The target is a bacterial DUF4180 domain-containing protein: MSTERHDPDRVLHLDPAGPLVSTSDDTSDLIGDAWANARDTVAVPVARLDPRFFDLASGFAGAVAQKFVNYRIRLAVVGDVTAYESASRAFRDWVRESNRGDHVWFVADEAALAERLRG

The starting binder is an antibody Fv: VH: EVQLVESGGGLVKPGGSLRLSCAASGFTDSDYFMHWVRQTPEKRLEWVATITHNSRYTYFPDSVKGRFTISRDNAKNSLYLQMNSLRAEDTAVYYCARGFKEGGDYTTFGMDVWGQGTTVTVSS VL: DIVMTQTPLSLSVTPGQPASISCKSSQRDDAERLKSFLNWYLQKPGQSPQLLIYYASKRFSGVPDRFSGSGSGTDFTLKISRVEAEDVGVYYCMQSAFARITFGGGTKVEIK

The site includes an acidic helical stretch (D25, D26, D29, D33) leading to W35 and A36, the loop from A38 to D40, nearby R10, and a patch from N70 to R72. Target residues have no prefix, while H: and L: mark the binder's heavy and light chains, each numbered sequentially. Every structure and outcome here is computed, and none is measured.

## Round 1: CDR-H3 and CDR-L1

Q: Does predicted binding get worse or better with H:T107P + L:D30V?

A: Better, most likely, and both replacements carry forward. Proline packs against Y71, whereas threonine meets N70. Valine removes a negative charge beside D40, and L:D29 takes over the salt bridge to R10. Less repulsion may help, but the two effects can't be separated.

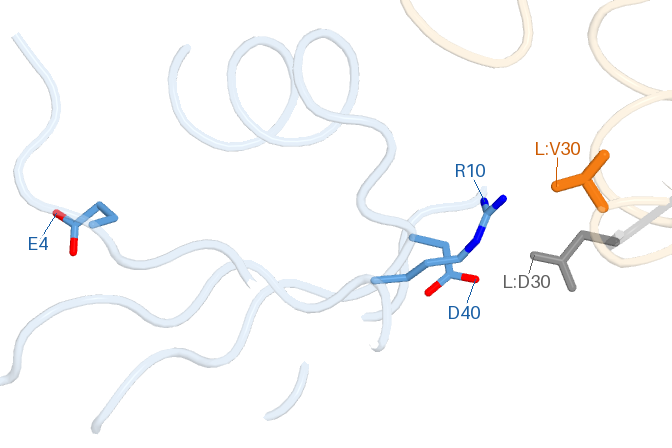
L:D30V near E4, R10 and D40, with the old side chain gray, the new one orange and target residues blue. Here and below, any dashes link polar atoms that lie close in one sampled model; only those that persist from model to model count as bonds in the text.

## Round 2: CDR-L1 and CDR-L3

Q: Is modelled binding better after L:Q27E + L:F98I, or not?

A: It's far worse than for the best design so far. Beforehand, L:F98 lies against W35, A38, R39 and D40, while L:Q27 has no lasting contact. The variant can't be placed reliably, so there are no new contacts to explain the drop.

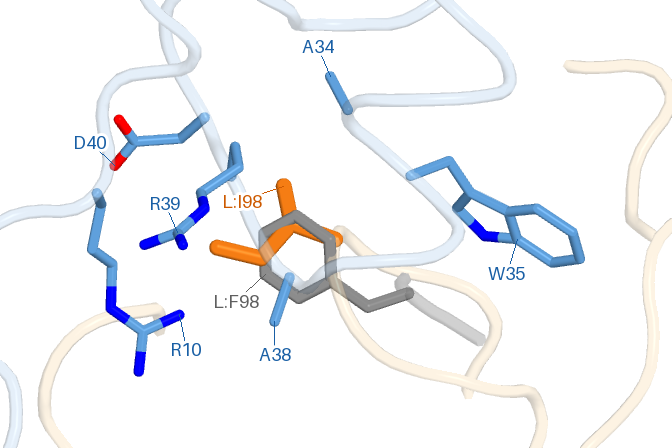
L:F98I with W35, A38, R39 and D40.

## Round 3: Aspartate and tyrosine

Q: Can you say whether L:V30D + L:F98Y raises predicted binding?

A: It doesn't; it lowers it. Aspartate reclaims R10 from L:D29 and puts negative charge back beside D40. Tyrosine hydrogen-bonds to R10 and keeps A38, but loses W35, R39 and D40. Either replacement could be responsible.

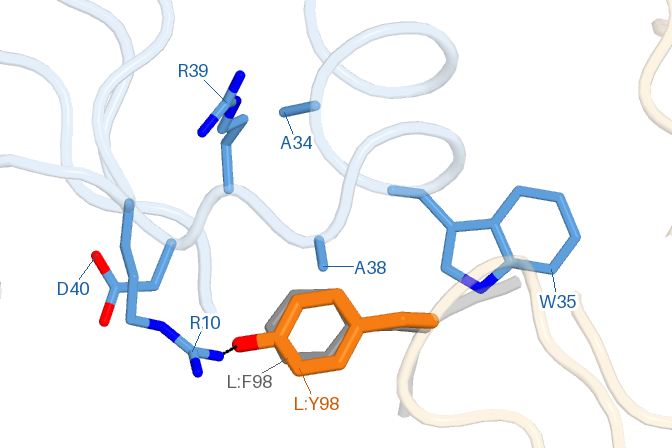
L:F98Y with R10, W35, A38 and D40.

## Round 4: Glutamate and tyrosine

Q: If H:D31E + L:F98Y were made, would binding suffer?

A: Yes, it is predicted to suffer. Neither acid at H:31 engages the target steadily, while tyrosine again trades broad packing for a hydrogen bond to R10. That makes the added hydroxyl the likelier cause.

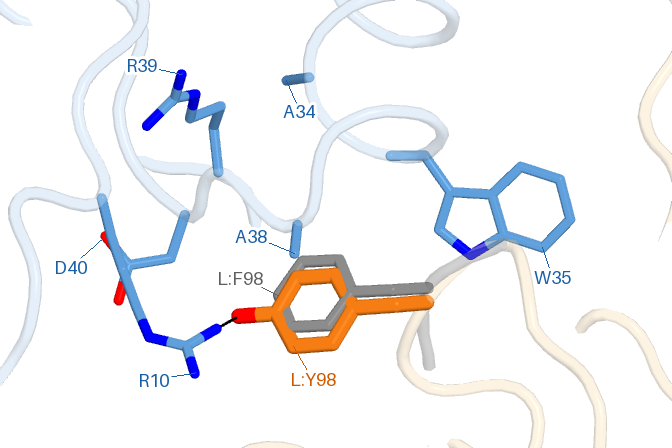
L:F98Y beside R10, W35 and the A38 to D40 loop.

## Round 5: CDR-H1 and CDR-H2

Q: If the binder carried H:F33Y + H:Y57R, would binding get stronger?

A: Yes, it is predicted to strengthen, and both replacements are kept. Arginine preserves the packing against D29 and adds salt bridges to D29 and D33, while H:N54 gains a hydrogen bond to D25. H:33 goes from no stable contact to grazing S28, so charge pairing seems the better explanation.

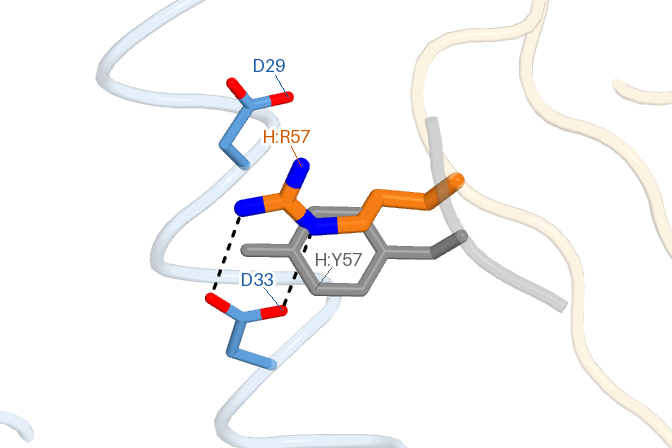
H:Y57R with D29 and D33.

## Round 6: Proline in CDR-L3

Q: Is L:R100P expected to enhance or reduce affinity?

A: It is expected to enhance it, and joins the best design so far. Neither residue holds a target contact, so the effect looks indirect, perhaps through proline stiffening the loop. Elsewhere, H:W47 gains packing with W35 and H:Y106 with N70 and Y71, although H:H53 and H:E102 lose polar contacts.

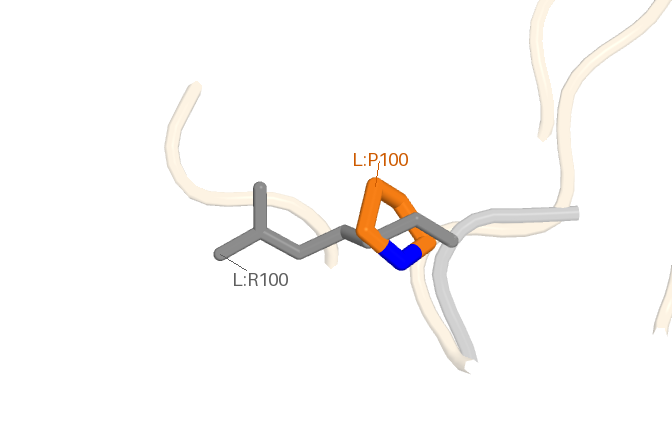
L:R100P, with no target residue close enough to draw.

## Round 7: Asparagine in CDR-H2

Q: Does modelled binding get worse or better with H:Y59N?

A: Most likely neither, so tyrosine stays. Asparagine still touches W35 but gives up the packing against G32 and A36 and the hydrogen bond to G32's backbone. Those extra contacts appear dispensable.

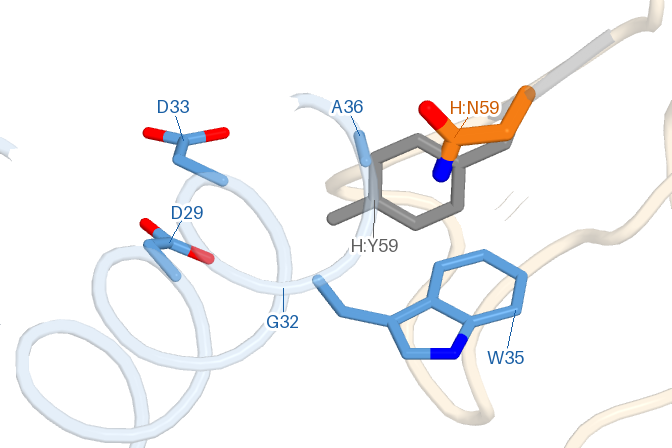
H:Y59N with G32, W35 and A36.

## Round 8: Two arginines

Q: Is predicted binding better after H:R57P + L:R28F?

A: No, it's worse. Proline only brushes D29, losing both salt bridges, and neighboring H:R56 loses its bridge to D26. L:28 gives up just a faint contact with E4, so the damage probably lies along the acidic helix.

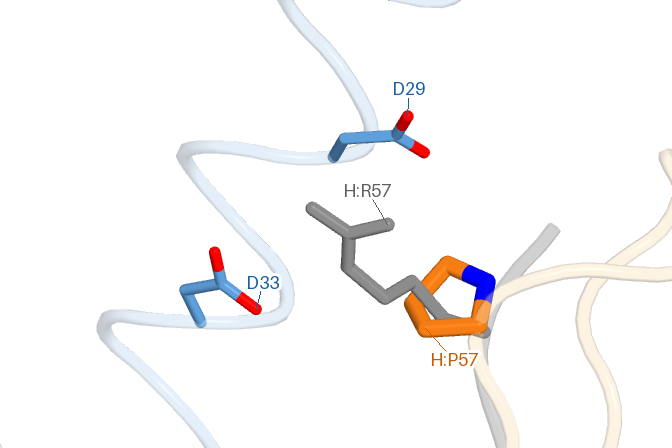
H:R57P with D29 and D33.

## Round 9: Two tryptophans

Q: Does H:Y33W + L:S96W raise computed binding?

A: It doesn't; binding is flat, and neither is kept. H:33 goes from grazing Y71 to packing against G32 and W35, while L:96 retains its backbone hydrogen bond to W35. New hydrogen bonds form elsewhere, but H:W47 and H:Y106 lose their packing, possibly cancelling the gains.

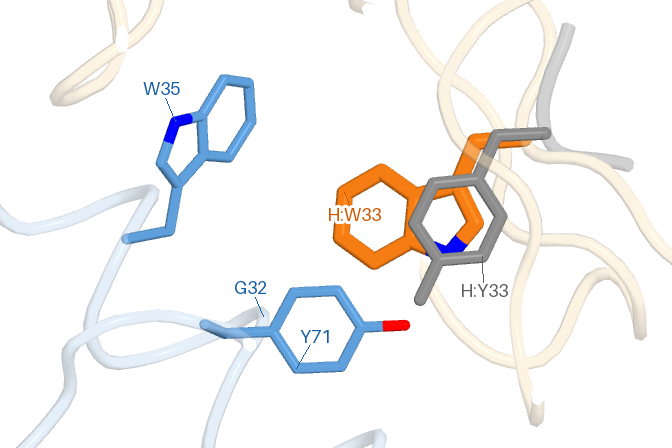
H:Y33W with G32, W35 and Y71.

## Round 10: Glutamate and isoleucine

Q: If L:S36E + L:F98I were made, would binding suffer?

A: Yes, predicted binding suffers. Glutamate turns a hydrogen bond with R72 into a salt bridge, but L:R33 loses its bonds to the backbone of Y71 and R72. Isoleucine scarcely reaches W35, suggesting that a short, branched side chain can't cover the same surface as a ring.

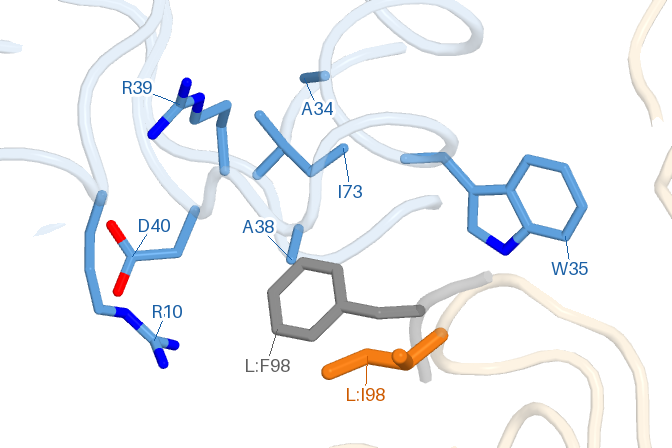
L:F98I with W35, A38, R39, D40 and I73.

## Round 11: Methionine in CDR-L3

Q: If the binder carried L:F98M, would it bind more strongly?

A: No, binding is expected to weaken instead. Methionine keeps A38 but loses W35, R39 and D40. This replacement isolates the position, and it suggests that being hydrophobic isn't enough without phenylalanine's broad, flat shape.

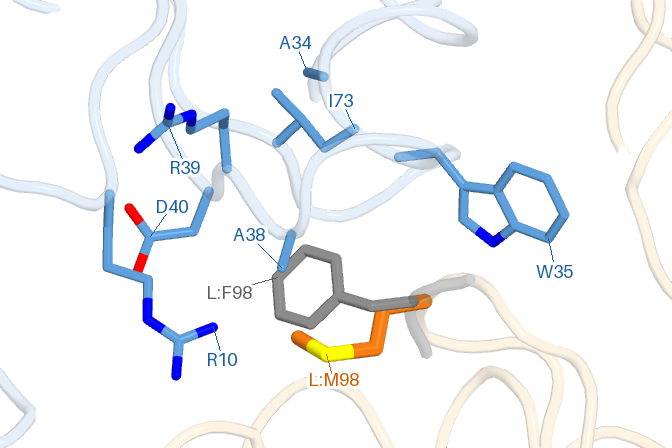
L:F98M with W35, A38, R39 and D40.

## Round 12: CDR-H2 and CDR-L3

Q: Is H:R56G + L:A99I expected to enhance or reduce affinity?

A: It is expected to reduce it sharply. Glycine forfeits the packing against D25 and the salt bridges to D26 and D29. Isoleucine still meets W35 and A36 but loses alanine's backbone hydrogen bond to W35, and L:F98 also slips off W35. Lost charge and crowding may both contribute.

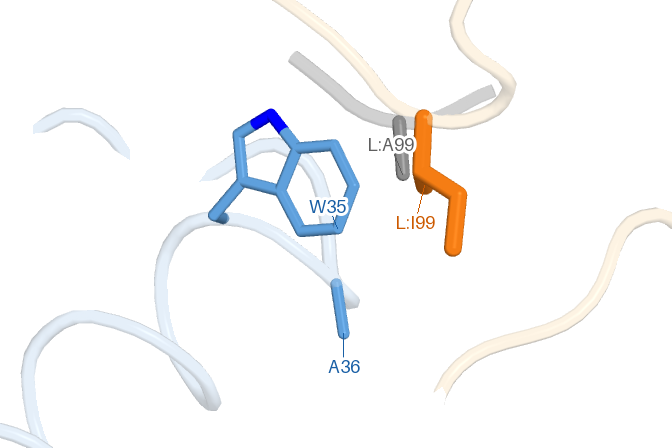
L:A99I with W35 and A36.

## Round 13: Tyrosine and valine

Q: Does predicted binding get worse or better with H:R57Y + L:A97V?

A: Much worse, most likely. Tyrosine rests against D29 but can't form arginine's salt bridges to D29 and D33. L:97 goes from a light touch on W35 to a backbone hydrogen bond. The lost charge is the clearer suspect, though valine may share the blame.

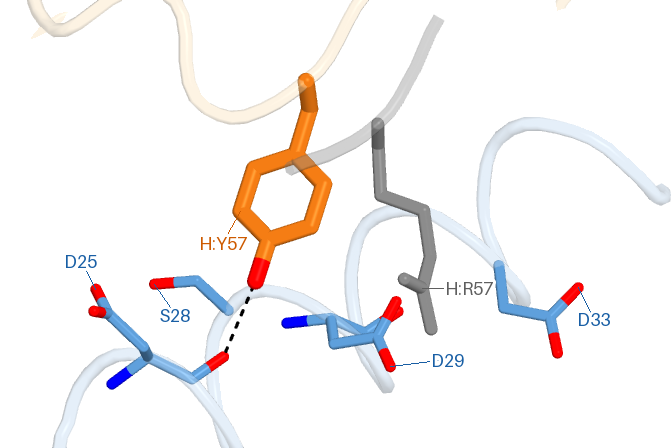
H:R57Y with D25, S28, D29 and D33.

## Round 14: A pair in CDR-L1

Q: Is modelled binding better after L:R33S + L:F37L, or not?

A: It's worse. Serine drops arginine's hydrogen bonds to the backbone of Y71 and R72, and leucine lies against Y71 where phenylalanine meets R72. The binder shifts, and L:S36 loses its hydrogen bond to R72. The original pair may help position this loop.

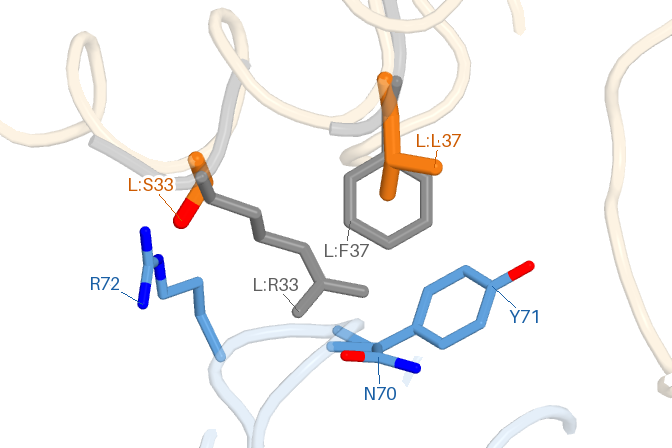
L:R33S + L:F37L with N70, Y71 and R72, the old binder overlaid on the new pose.

## Round 15: Proline and phenylalanine

Q: Can you say whether H:T108P + L:E32F raises predicted binding?

A: It doesn't; binding stays about level, and neither carries forward. Proline packs more fully against Y71 than threonine does, but H:Y106 loses N70 and Y71, perhaps an even trade. L:32 has no steady partner in either form.

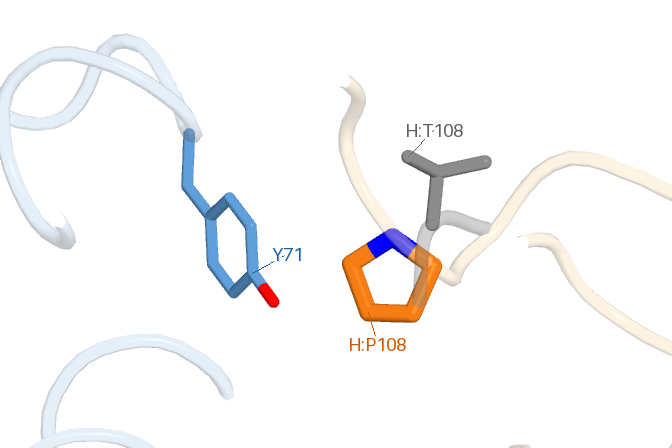
H:T108P with Y71.

## Round 16: Lysine and tyrosine

Q: If H:R57K + H:F109Y were made, would binding suffer?

A: No, it is predicted to hold steady, and the best design so far stands. Lysine keeps the D33 salt bridge and D29 packing but loses the D29 bridge, while L:R28 gains one to E4. Tyrosine meets W35 and Y71 just as phenylalanine does. Both replacements seem to preserve enough of the original chemistry.

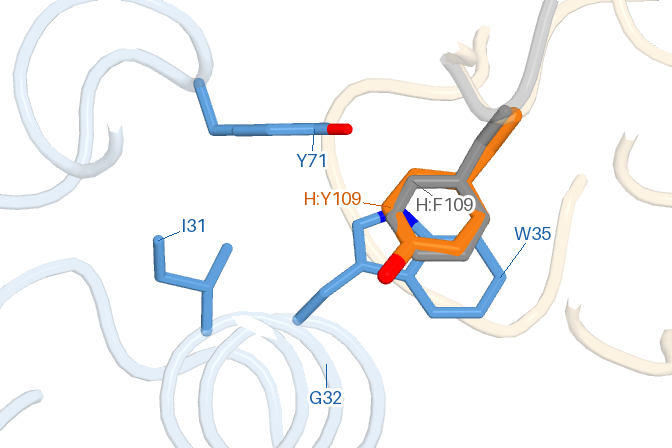
H:F109Y with I31, G32, W35 and Y71.

## What the target wants

The best design overall comes from round 6 and carries H:F33Y + H:Y57R + H:T107P + L:D30V + L:R100P. Its predicted binding is far better than that of the start, and its interface is modelled with confidence.

Its sequence is: VH: EVQLVESGGGLVKPGGSLRLSCAASGFTDSDYYMHWVRQTPEKRLEWVATITHNSRRTYFPDSVKGRFTISRDNAKNSLYLQMNSLRAEDTAVYYCARGFKEGGDYPTFGMDVWGQGTTVTVSS VL: DIVMTQTPLSLSVTPGQPASISCKSSQRDVAERLKSFLNWYLQKPGQSPQLLIYYASKRFSGVPDRFSGSGSGTDFTLKISRVEAEDVGVYYCMQSAFAPITFGGGTKVEIK

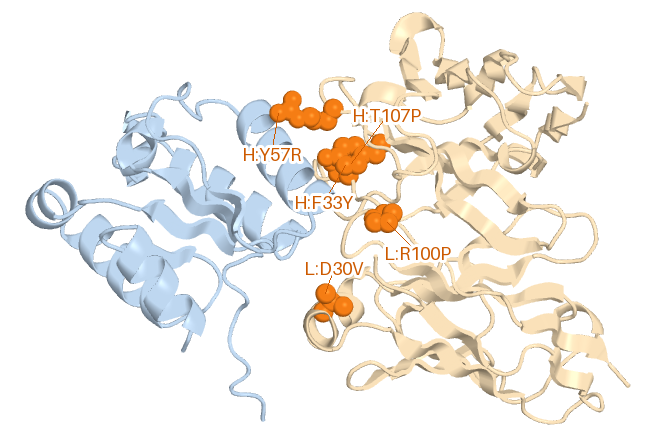
The final complex, with the target pale blue, the binder pale orange and side chains that differ from the start as orange spheres.

The predictions favor positive side chains facing the acidic helix: arginine at H:56, and arginine or perhaps lysine at H:57. Around W35, they favor phenylalanine at L:98, small alanine at L:99 and proline at L:100, with an aromatic ring at H:109 spanning W35 and Y71. At the R72 patch, they favor keeping L:R33 for backbone hydrogen bonds and L:F37 for packing. H:59 appears more forgiving.

They argue against removing the positive charges at H:56 and H:57, placing an acid at L:30 near D40, or exchanging L:F98 for methionine, isoleucine or tyrosine. The readings for H:59, L:98 and L:100 have support from single replacements, while the rest are inferred from pairs.